The target is a chloride intracellular channel from Blattodea, possibly a single domain of it.

Target sequence: MGACLECQSVHFLSKIKSLQFQSQLVCLENPPLEFSDAGFQHLPALLHSDGSGGTDRDVLNEIESKYPGGILNPDSKDLGLAENVTKNVYPLFCEYMQNTDISRVLGALQALDNYLSNRESNFLLGSEISLLDCIVLPQLHEIRVVMERVKDTPVPDGLRKLWMYLFHGYQKTLKSTCPNDMEICLAWTQKLGLPASIIKMPEWLPQEHHGTYHSFNIPNLAICPARCPRREQEEELIK

Starting nanobody, numbered sequentially along the chain: EVQLVESGGGLVQAGGSLRLSCVASGIVFSDYTLAWYRQPPGNERDWVATIFLEDRFRADSVKGRFTVSRDNAKNTLYLQMNSLEPEDTATYYCWDLEHEIWGQGTLVTVSS

Predicted structure:
Amino acid sequence: MGACLECQSVHFLSKIKSLQFQSQLVCLENPPLEFSDAGFQHLPALLHSDGSGGTDRDVLNEIESKYPGGILNPDSKDLGLAENVTKNVYPLFCEYMQNTDISRVLGALQALDNYLSNRESNFLLGSEISLLDCIVLPQLHEIRVVMERVKDTPVPDGLRKLWMYLFHGYQKTLKSTCPNDMEICLAWTQKLGLPASIIKMPEWLPQEHHGTYHSFNIPNLAICPARCPRREQEEELIK
Amino acid sequence: EVQLVESGGGLVQAGGSLRLSCVASGIVFSDYTLAWYRQPPGNERDWVATIFLEDRFRADSVKGRFTVSRDNAKNTLYLQMNSLEPEDTATYYCWDLEHEIWGQGTLVTVSS
Repeated sequence: MGACLECQSVHFLSKIKSLQFQSQLVCLENPPLEFSDAGFQHLPALLHSDGSGGTDRDVLNEIESKYPGGILNPDSKDLGLAENVTKNVYPLFCEYMQNTDISRVLGALQALDNYLSNRESNFLLGSEISLLDCIVLPQLHEIRVVMERVKDTPVPDGLRKLWMYLFHGYQKTLKSTCPNDMEICLAWTQKLGLPASIIKMPEWLPQEHHGTYHSFNIPNLAICPARCPRREQEEELIK
Repeated sequence: EVQLVESGGGLVQAGGSLRLSCVASGIVFSDYTLAWYRQPPGNERDWVATIFLEDRFRADSVKGRFTVSRDNAKNTLYLQMNSLEPEDTATYYCWDLEHEIWGQGTLVTVSS
């Protein structure tokens, strides 16, 4: 329930492909009959109207193969490079969550930012969203939320291309797939055996709204850090 | 020859201050991740502080006492250590993540 990255990736891909689907919350201890009748035991699970389907790791590949259109999965020369710079981001974030040393997750985020900076496209493999983006963008959303709310350490503003990449994902329906900040953070504090009281919501946010808030804001790219020069005419970006 | 050289270590009484320096030669320091680690005698190497662009990060054990900074003109990374405690006794190492190199270390001993 809530913060399942694999489920979010499936939801995101399905929205990109404009697929008609019904989403059901499933308690594995008391599943719906369709789930049991199909022989499913794991999440995420996909059941087609003809009764066929699958679970877990195969769901993304099944959607990609059965429902062409709305998303590209190109034979890109950059696929190996994109996979290399993205594969360790989430594992190193998980290591950071288990200790205090931020250096390696920052290095992984920097490498991804450098990859994006060397391109003129909005997404990892080009101007069109790809399967890899459907995996990586949910991870980055979780990272930006948890680093700020649980570790009190926002992803640095200086990673400008990484932030713009996340912004482009938000414009491509990522928002509608995201759990709220509290759902994500509660899953993490439970995982770490930490009290929910360490979760830091924005000071301006009334307490009654803490359970429904989503962080979709992007750092202001036009604001100079500490020392703004007299020639601070930045392009008006976004919008 | 590429190397990082730490200096500024020594013996200091509890409550005192030291400033460590790390000078790079043969390379220019990364604009991104530079860090200090320390290895207490007989123990594993521990993270102390990281500087990333203009952002600074510190282990909880040194918050409010240690400050990491850099001077790009001098190709130097600094660690200002205040309110030193005997538990801060360690060999302190400088690290450049992008170039994957470590310094040789400088010993800090804090007497009670």

All structures and changes in binding described here were computed, not measured.

## Variant 1: Y32R/A35L

In the binder's CDR1, Y32 rested against target Q110, while A35 grazed target S103. Predicted binding was much weaker than for the starting design. No reliable pose emerged, so there were no new contacts to inspect. Leucine may have been too bulky at 35, but the new charge at 32 could also have contributed.

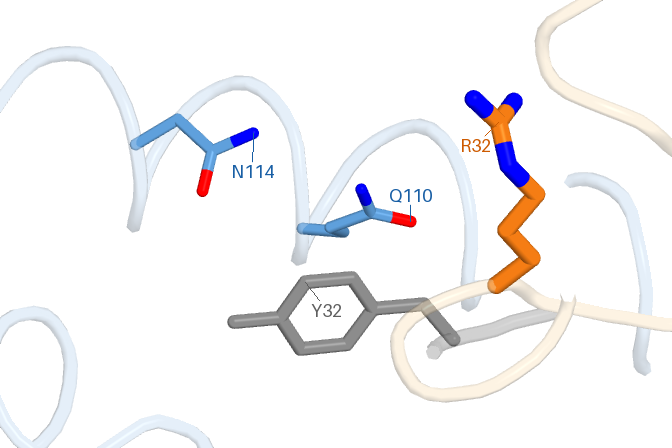
Y32R laid onto the earlier pose near target Q110 and N114, with the old side chain gray, the new one orange and target residues blue. Each close-up shows one of several predicted models, with close polar atoms joined by dashes; the text follows the consensus of the predictions, so the two can differ.

## Variant 2: Y32N/F52V

Two binder aromatics were replaced: Y32, against target Q110, and CDR2's F52, against target L106, Q110, P156 and L159. The calculation favored this pair, which became the running best. N32 only brushed Q110, and V52 kept L106 and Q110. The binder's D31 backbone gained a hydrogen bond to Q110, and its T33 shifted from target S103 onto L106 and G107. Smaller side chains probably let CDR1 settle against this helix, though neither mutation can be credited alone.

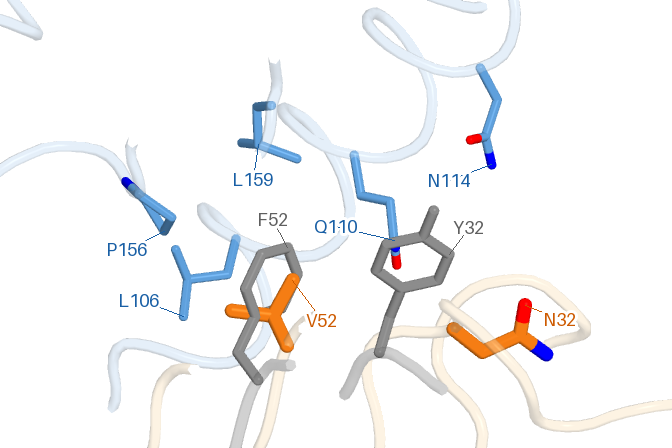
F52V and Y32N with target L106, Q110, N114, P156 and L159.

## Variant 3: S30E/V52Y

Binder S30, in CDR1, had no consistent contact, whereas V52 lay against target L106 and Q110. The variant was a far poorer predicted binder than the running best and could not be placed with confidence. A ring at 52, now bearing a hydroxyl, may have crowded the new CDR1 arrangement, although the glutamate's effect was not separated.

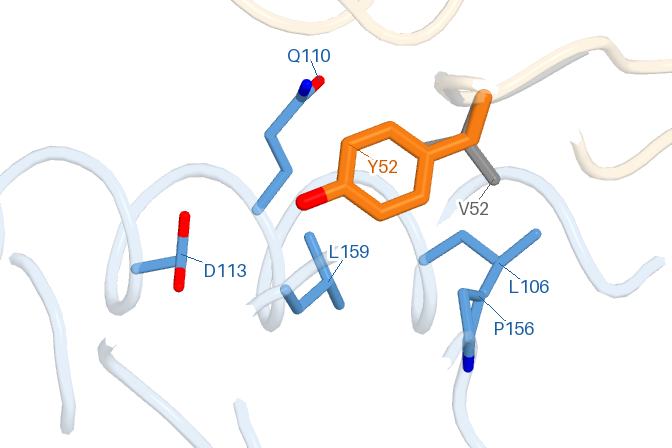
V52Y laid onto the earlier pose near target L106, Q110, D113, P156 and L159.

## Variant 4: A35N/E54Y

Binder A35 lightly touched target S103, and E54, in CDR2, formed a salt bridge with target R230. The change was computed to be strongly unfavorable, and the pose was uncertain. Tyrosine cannot supply that charge pair, and asparagine adds polar bulk in place of a methyl group. Either could account for the loss.

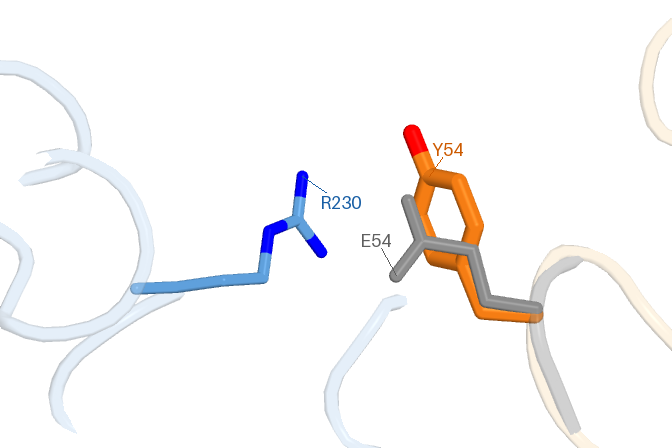
E54Y laid onto the earlier pose near target R230.

## Variant 5: T50Q/L97S

The binder's T50, in CDR2, packed against and hydrogen-bonded to target S103, while CDR3's L97 covered target S103, R104 and G107. The calculation strongly disfavored the pair and gave no dependable pose. Glutamine may be too long to reproduce threonine's close hydrogen bond, but this variant could not distinguish that from the effect of removing the leucine.

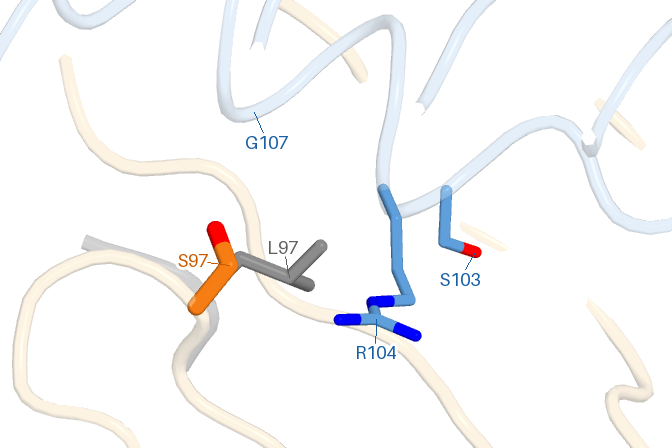
L97S laid onto the earlier pose near target S103, R104 and G107.

## Variant 6: D31N/F57Y

Binder D31 hydrogen-bonded to target Q110 through its backbone, and F57, in CDR2, sat against target I102, L106 and T153. Predicted binding was stronger, and both mutations entered the running best. N31 kept the backbone bond and Y57 the same neighbors, so the contacts do not explain the gain. Removing a negative charge or adding a hydroxyl near the target's T153 loop may have helped.

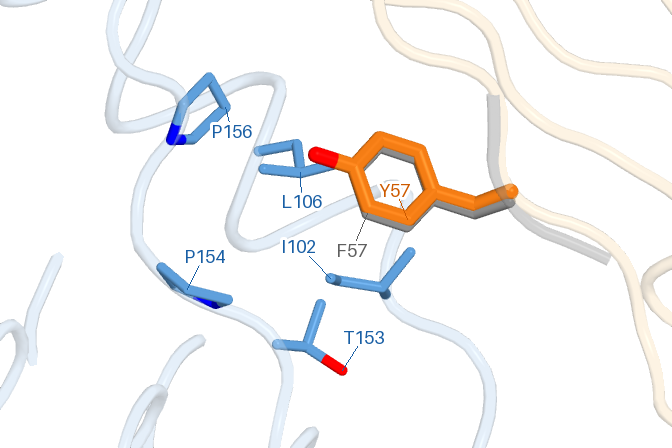
F57Y with target I102, L106, T153, P154 and P156.

## Variant 7: S30E/T33V

Binder S30 still lacked a lasting contact. CDR1's T33 lay on target L106 and G107 and hydrogen-bonded to target Q110 through both backbone and side chain. This was a poorer predicted binder than the running best. E30 found no steady partner, while V33 packed against all those target residues without the hydrogen bonds. Valine has threonine's shape but lacks its hydroxyl, making lost polar contact the likely cost.

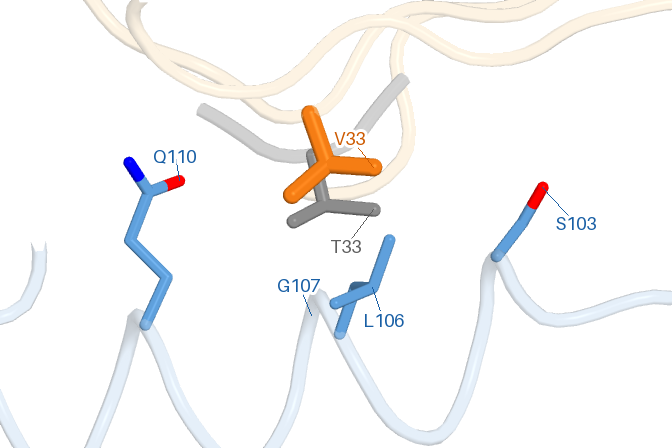
T33V with target S103, L106, G107 and Q110.

## Variant 8: L53Q/D55N

In the binder's CDR2, L53 leaned on target G158 and L159, and D55 skimmed target P156 and D157. Predicted binding was essentially unchanged, so the running best stood. Q53 kept G158 and hydrogen-bonded to target Q110, while N55 remained peripheral. Binder T33, however, lost its bonds to Q110, suggesting that the target's glutamine had merely exchanged partners.

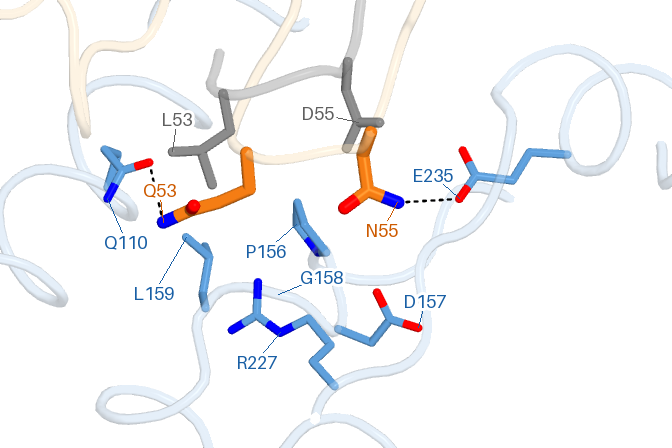
L53Q and D55N with target Q110, P156, D157, G158, L159, R227 and E235.

## Variant 9: L97S/E98L

In the binder's CDR3, L97 lay across target S103, R104 and G107, and E98 just reached target N114. The pair was computed to be favorable and was carried into the running best. S97 only grazed G107, and L98 remained lightly against N114. Binder W95 gained packing on S103, while binder V52 loosened from target L106. The smaller residue at 97 may have let the tryptophan settle, or losing the charge at 98 may have helped. Since L97S was tolerated here, T50Q became the likelier cause of the loss in variant 5.

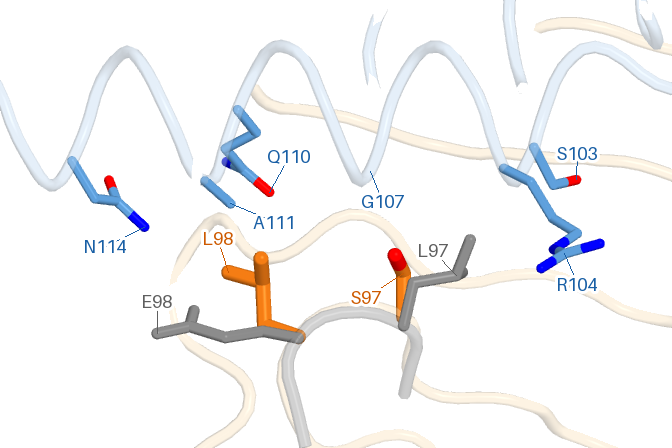
L97S and E98L with target S103, R104, G107, Q110, A111 and N114.

## Variant 10: V52L/L98I

Binder V52 now only brushed target L106, Q110 and P156, as binder L98 did target N114. The calculation had no real preference, and neither mutation was kept. L52 packed against L106, Q110, P156 and L159 of the target, and I98 against its Q110 and A111. Binder L53 lost L159, so some of the new packing may simply have replaced existing contact.

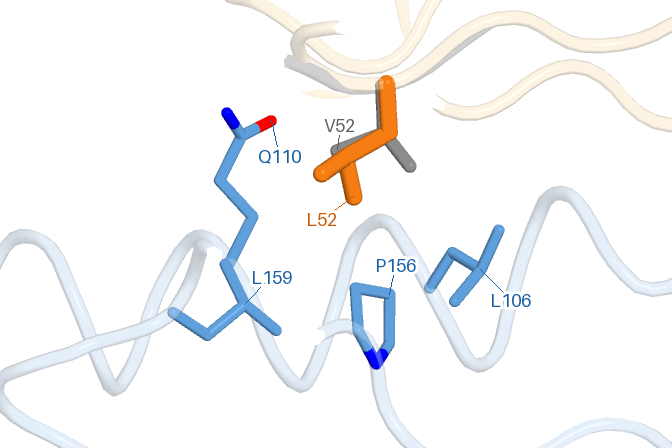
V52L with target L106, Q110, P156 and L159.

## Variant 11: T33I/L53R

Binder T33 contacted target L106 and G107 and hydrogen-bonded to Q110, while binder L53 rested on target G158 and L159. Predicted binding was far weaker than for the running best. I33 touched G107 and Q110 without hydrogen bonding, R53 barely reached Q110 and G158, and binder N31 lost its backbone bond to Q110. Undoing the polar contacts around Q110 probably mattered, perhaps compounded by poorer packing at 53.

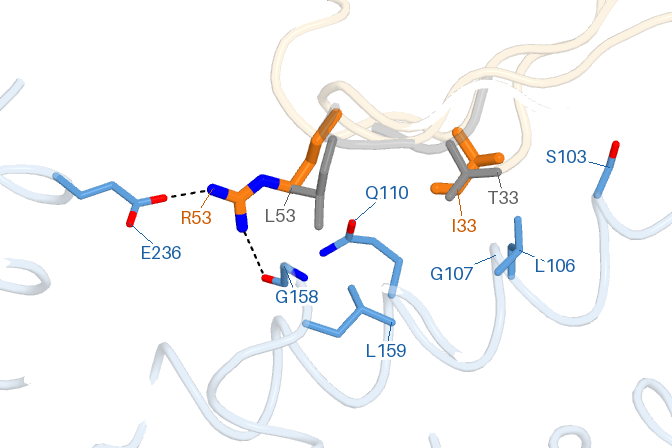
T33I and L53R with target S103, L106, G107, Q110, G158, L159 and E236.

## Variant 12: V52T/W95S

Binder V52 lightly contacted target L106, Q110 and P156, and CDR3's W95 lay against target S103 and R104. The substitutions were heavily disfavored by the calculation. The pose shifted, leaving S95 without a stable contact and T52 just touching L106. Binder H99 picked up R104, but binder N31 lost its bond to Q110 and T33 its packing on L106 and G107. Removing the broad indole plausibly unseated the binder, though a polar residue at 52 may have contributed.

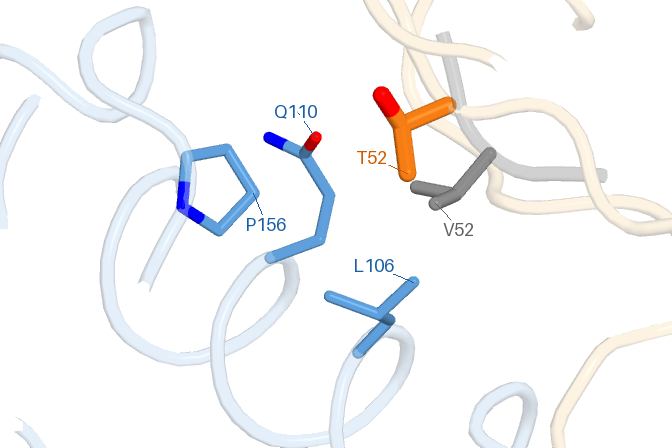
V52T with target L106, Q110 and P156.

## Variant 13: V52S/L53I

These CDR2 neighbors faced adjoining target surfaces: V52 skimmed L106, Q110 and P156, and L53 met G158 and L159. The result was a much poorer predicted binder. The pose moved, neither new side chain held a contact, and binder T33 lost its hydrogen bonds to target Q110. Serine may offer too little nonpolar surface here, and isoleucine's branching may fit less well than leucine's.

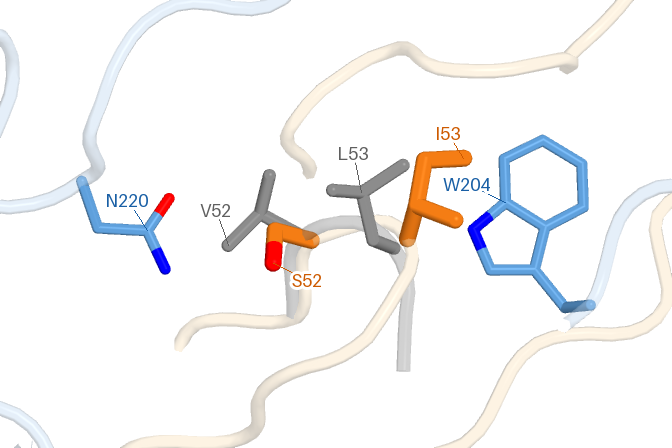
L53I and V52S, with the old binder laid onto the new pose and target W204 and N220 drawn.

## Variant 14: N32G/A35L

In the binder's CDR1, N32 made glancing contact with target Q110, and A35 with target S103. This combination was computed to be highly unfavorable and yielded no trustworthy pose. Glycine may have loosened the loop, but every variant that enlarged A35 lost its pose. That suggests little room at 35, although it was never mutated alone.

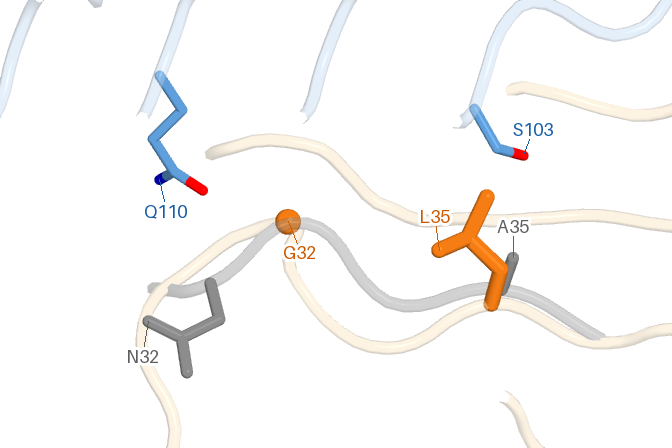
A35L and N32G laid onto the earlier pose near target S103 and Q110.

## Variant 15: T33I/L98T

Binder T33 sat on target L106 and G107 while hydrogen-bonding to Q110, and binder L98 brushed target N114. Predicted binding was much weaker. I33 preserved the packing and the backbone bond but could not make the side-chain bond, and T98 had no persistent contact. Every replacement of T33 removed its hydroxyl and fared worse, pointing to that group's importance, though other mutations always came along.

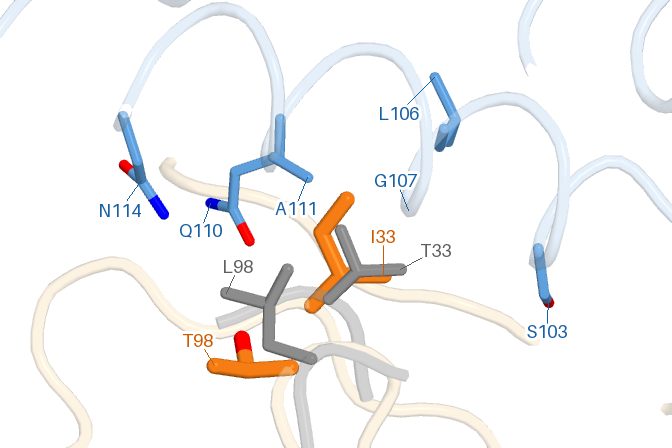
T33I and L98T with target S103, L106, G107, Q110, A111 and N114.

## What the predictions favor

The best design overall was variant 9, carrying D31N/Y32N/F52V/F57Y/L97S/E98L. Its interface was modelled with confidence, and its predicted binding was far stronger than that of the starting design.

Final sequence: EVQLVESGGGLVQAGGSLRLSCVASGIVFSNNTLAWYRQPPGNERDWVATIVLEDRYRADSVKGRFTVSRDNAKNTLYLQMNSLEPEDTATYYCWDSLHEIWGQGTLVTVSS

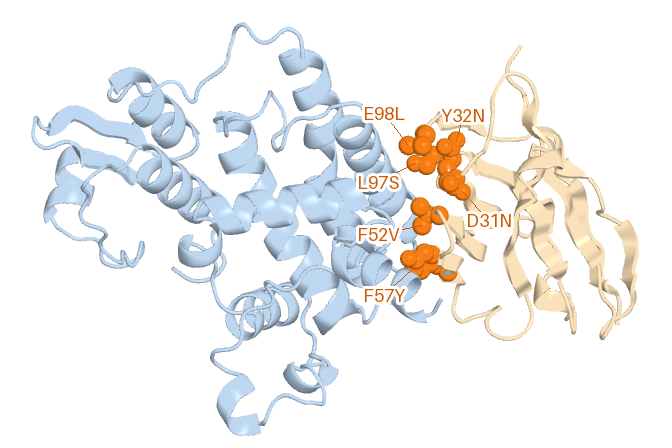
The final complex, with the target pale blue, the binder pale orange and side chains that differ from the start as orange spheres.

The predictions favor a close fit along the target helix from I102 to Q110, secured by hydrogen bonds. Target Q110 is best met by the binder's backbone at 31 and a threonine at 33. Target S103 pairs with the short polar side chain of binder T50 and with framework Y37 and W47. Those two aromatics were never varied and also cover target D101.

Around these polar contacts, the models favor tryptophan at binder 95 against target S103 and R104, tyrosine at 57 against target I102, L106 and T153, and leucine at 53 against target G158 and L159, although a variant with glutamine there held level. Position 52 appears to suit a modest aliphatic residue, valine or leucine. Smaller polar residues at 32 and 97 and uncharged ones at 31 and 98 accompanied the predicted gains.

The calculations argue against enlarging binder A35, lengthening T50, removing the hydroxyl of T33 or the ring of W95, placing polar residues at 52 or arginine at 53, and possibly giving up E54, which formed a salt bridge to target R230 early in the run. Because all mutations came in pairs, each of these preferences remains an inference.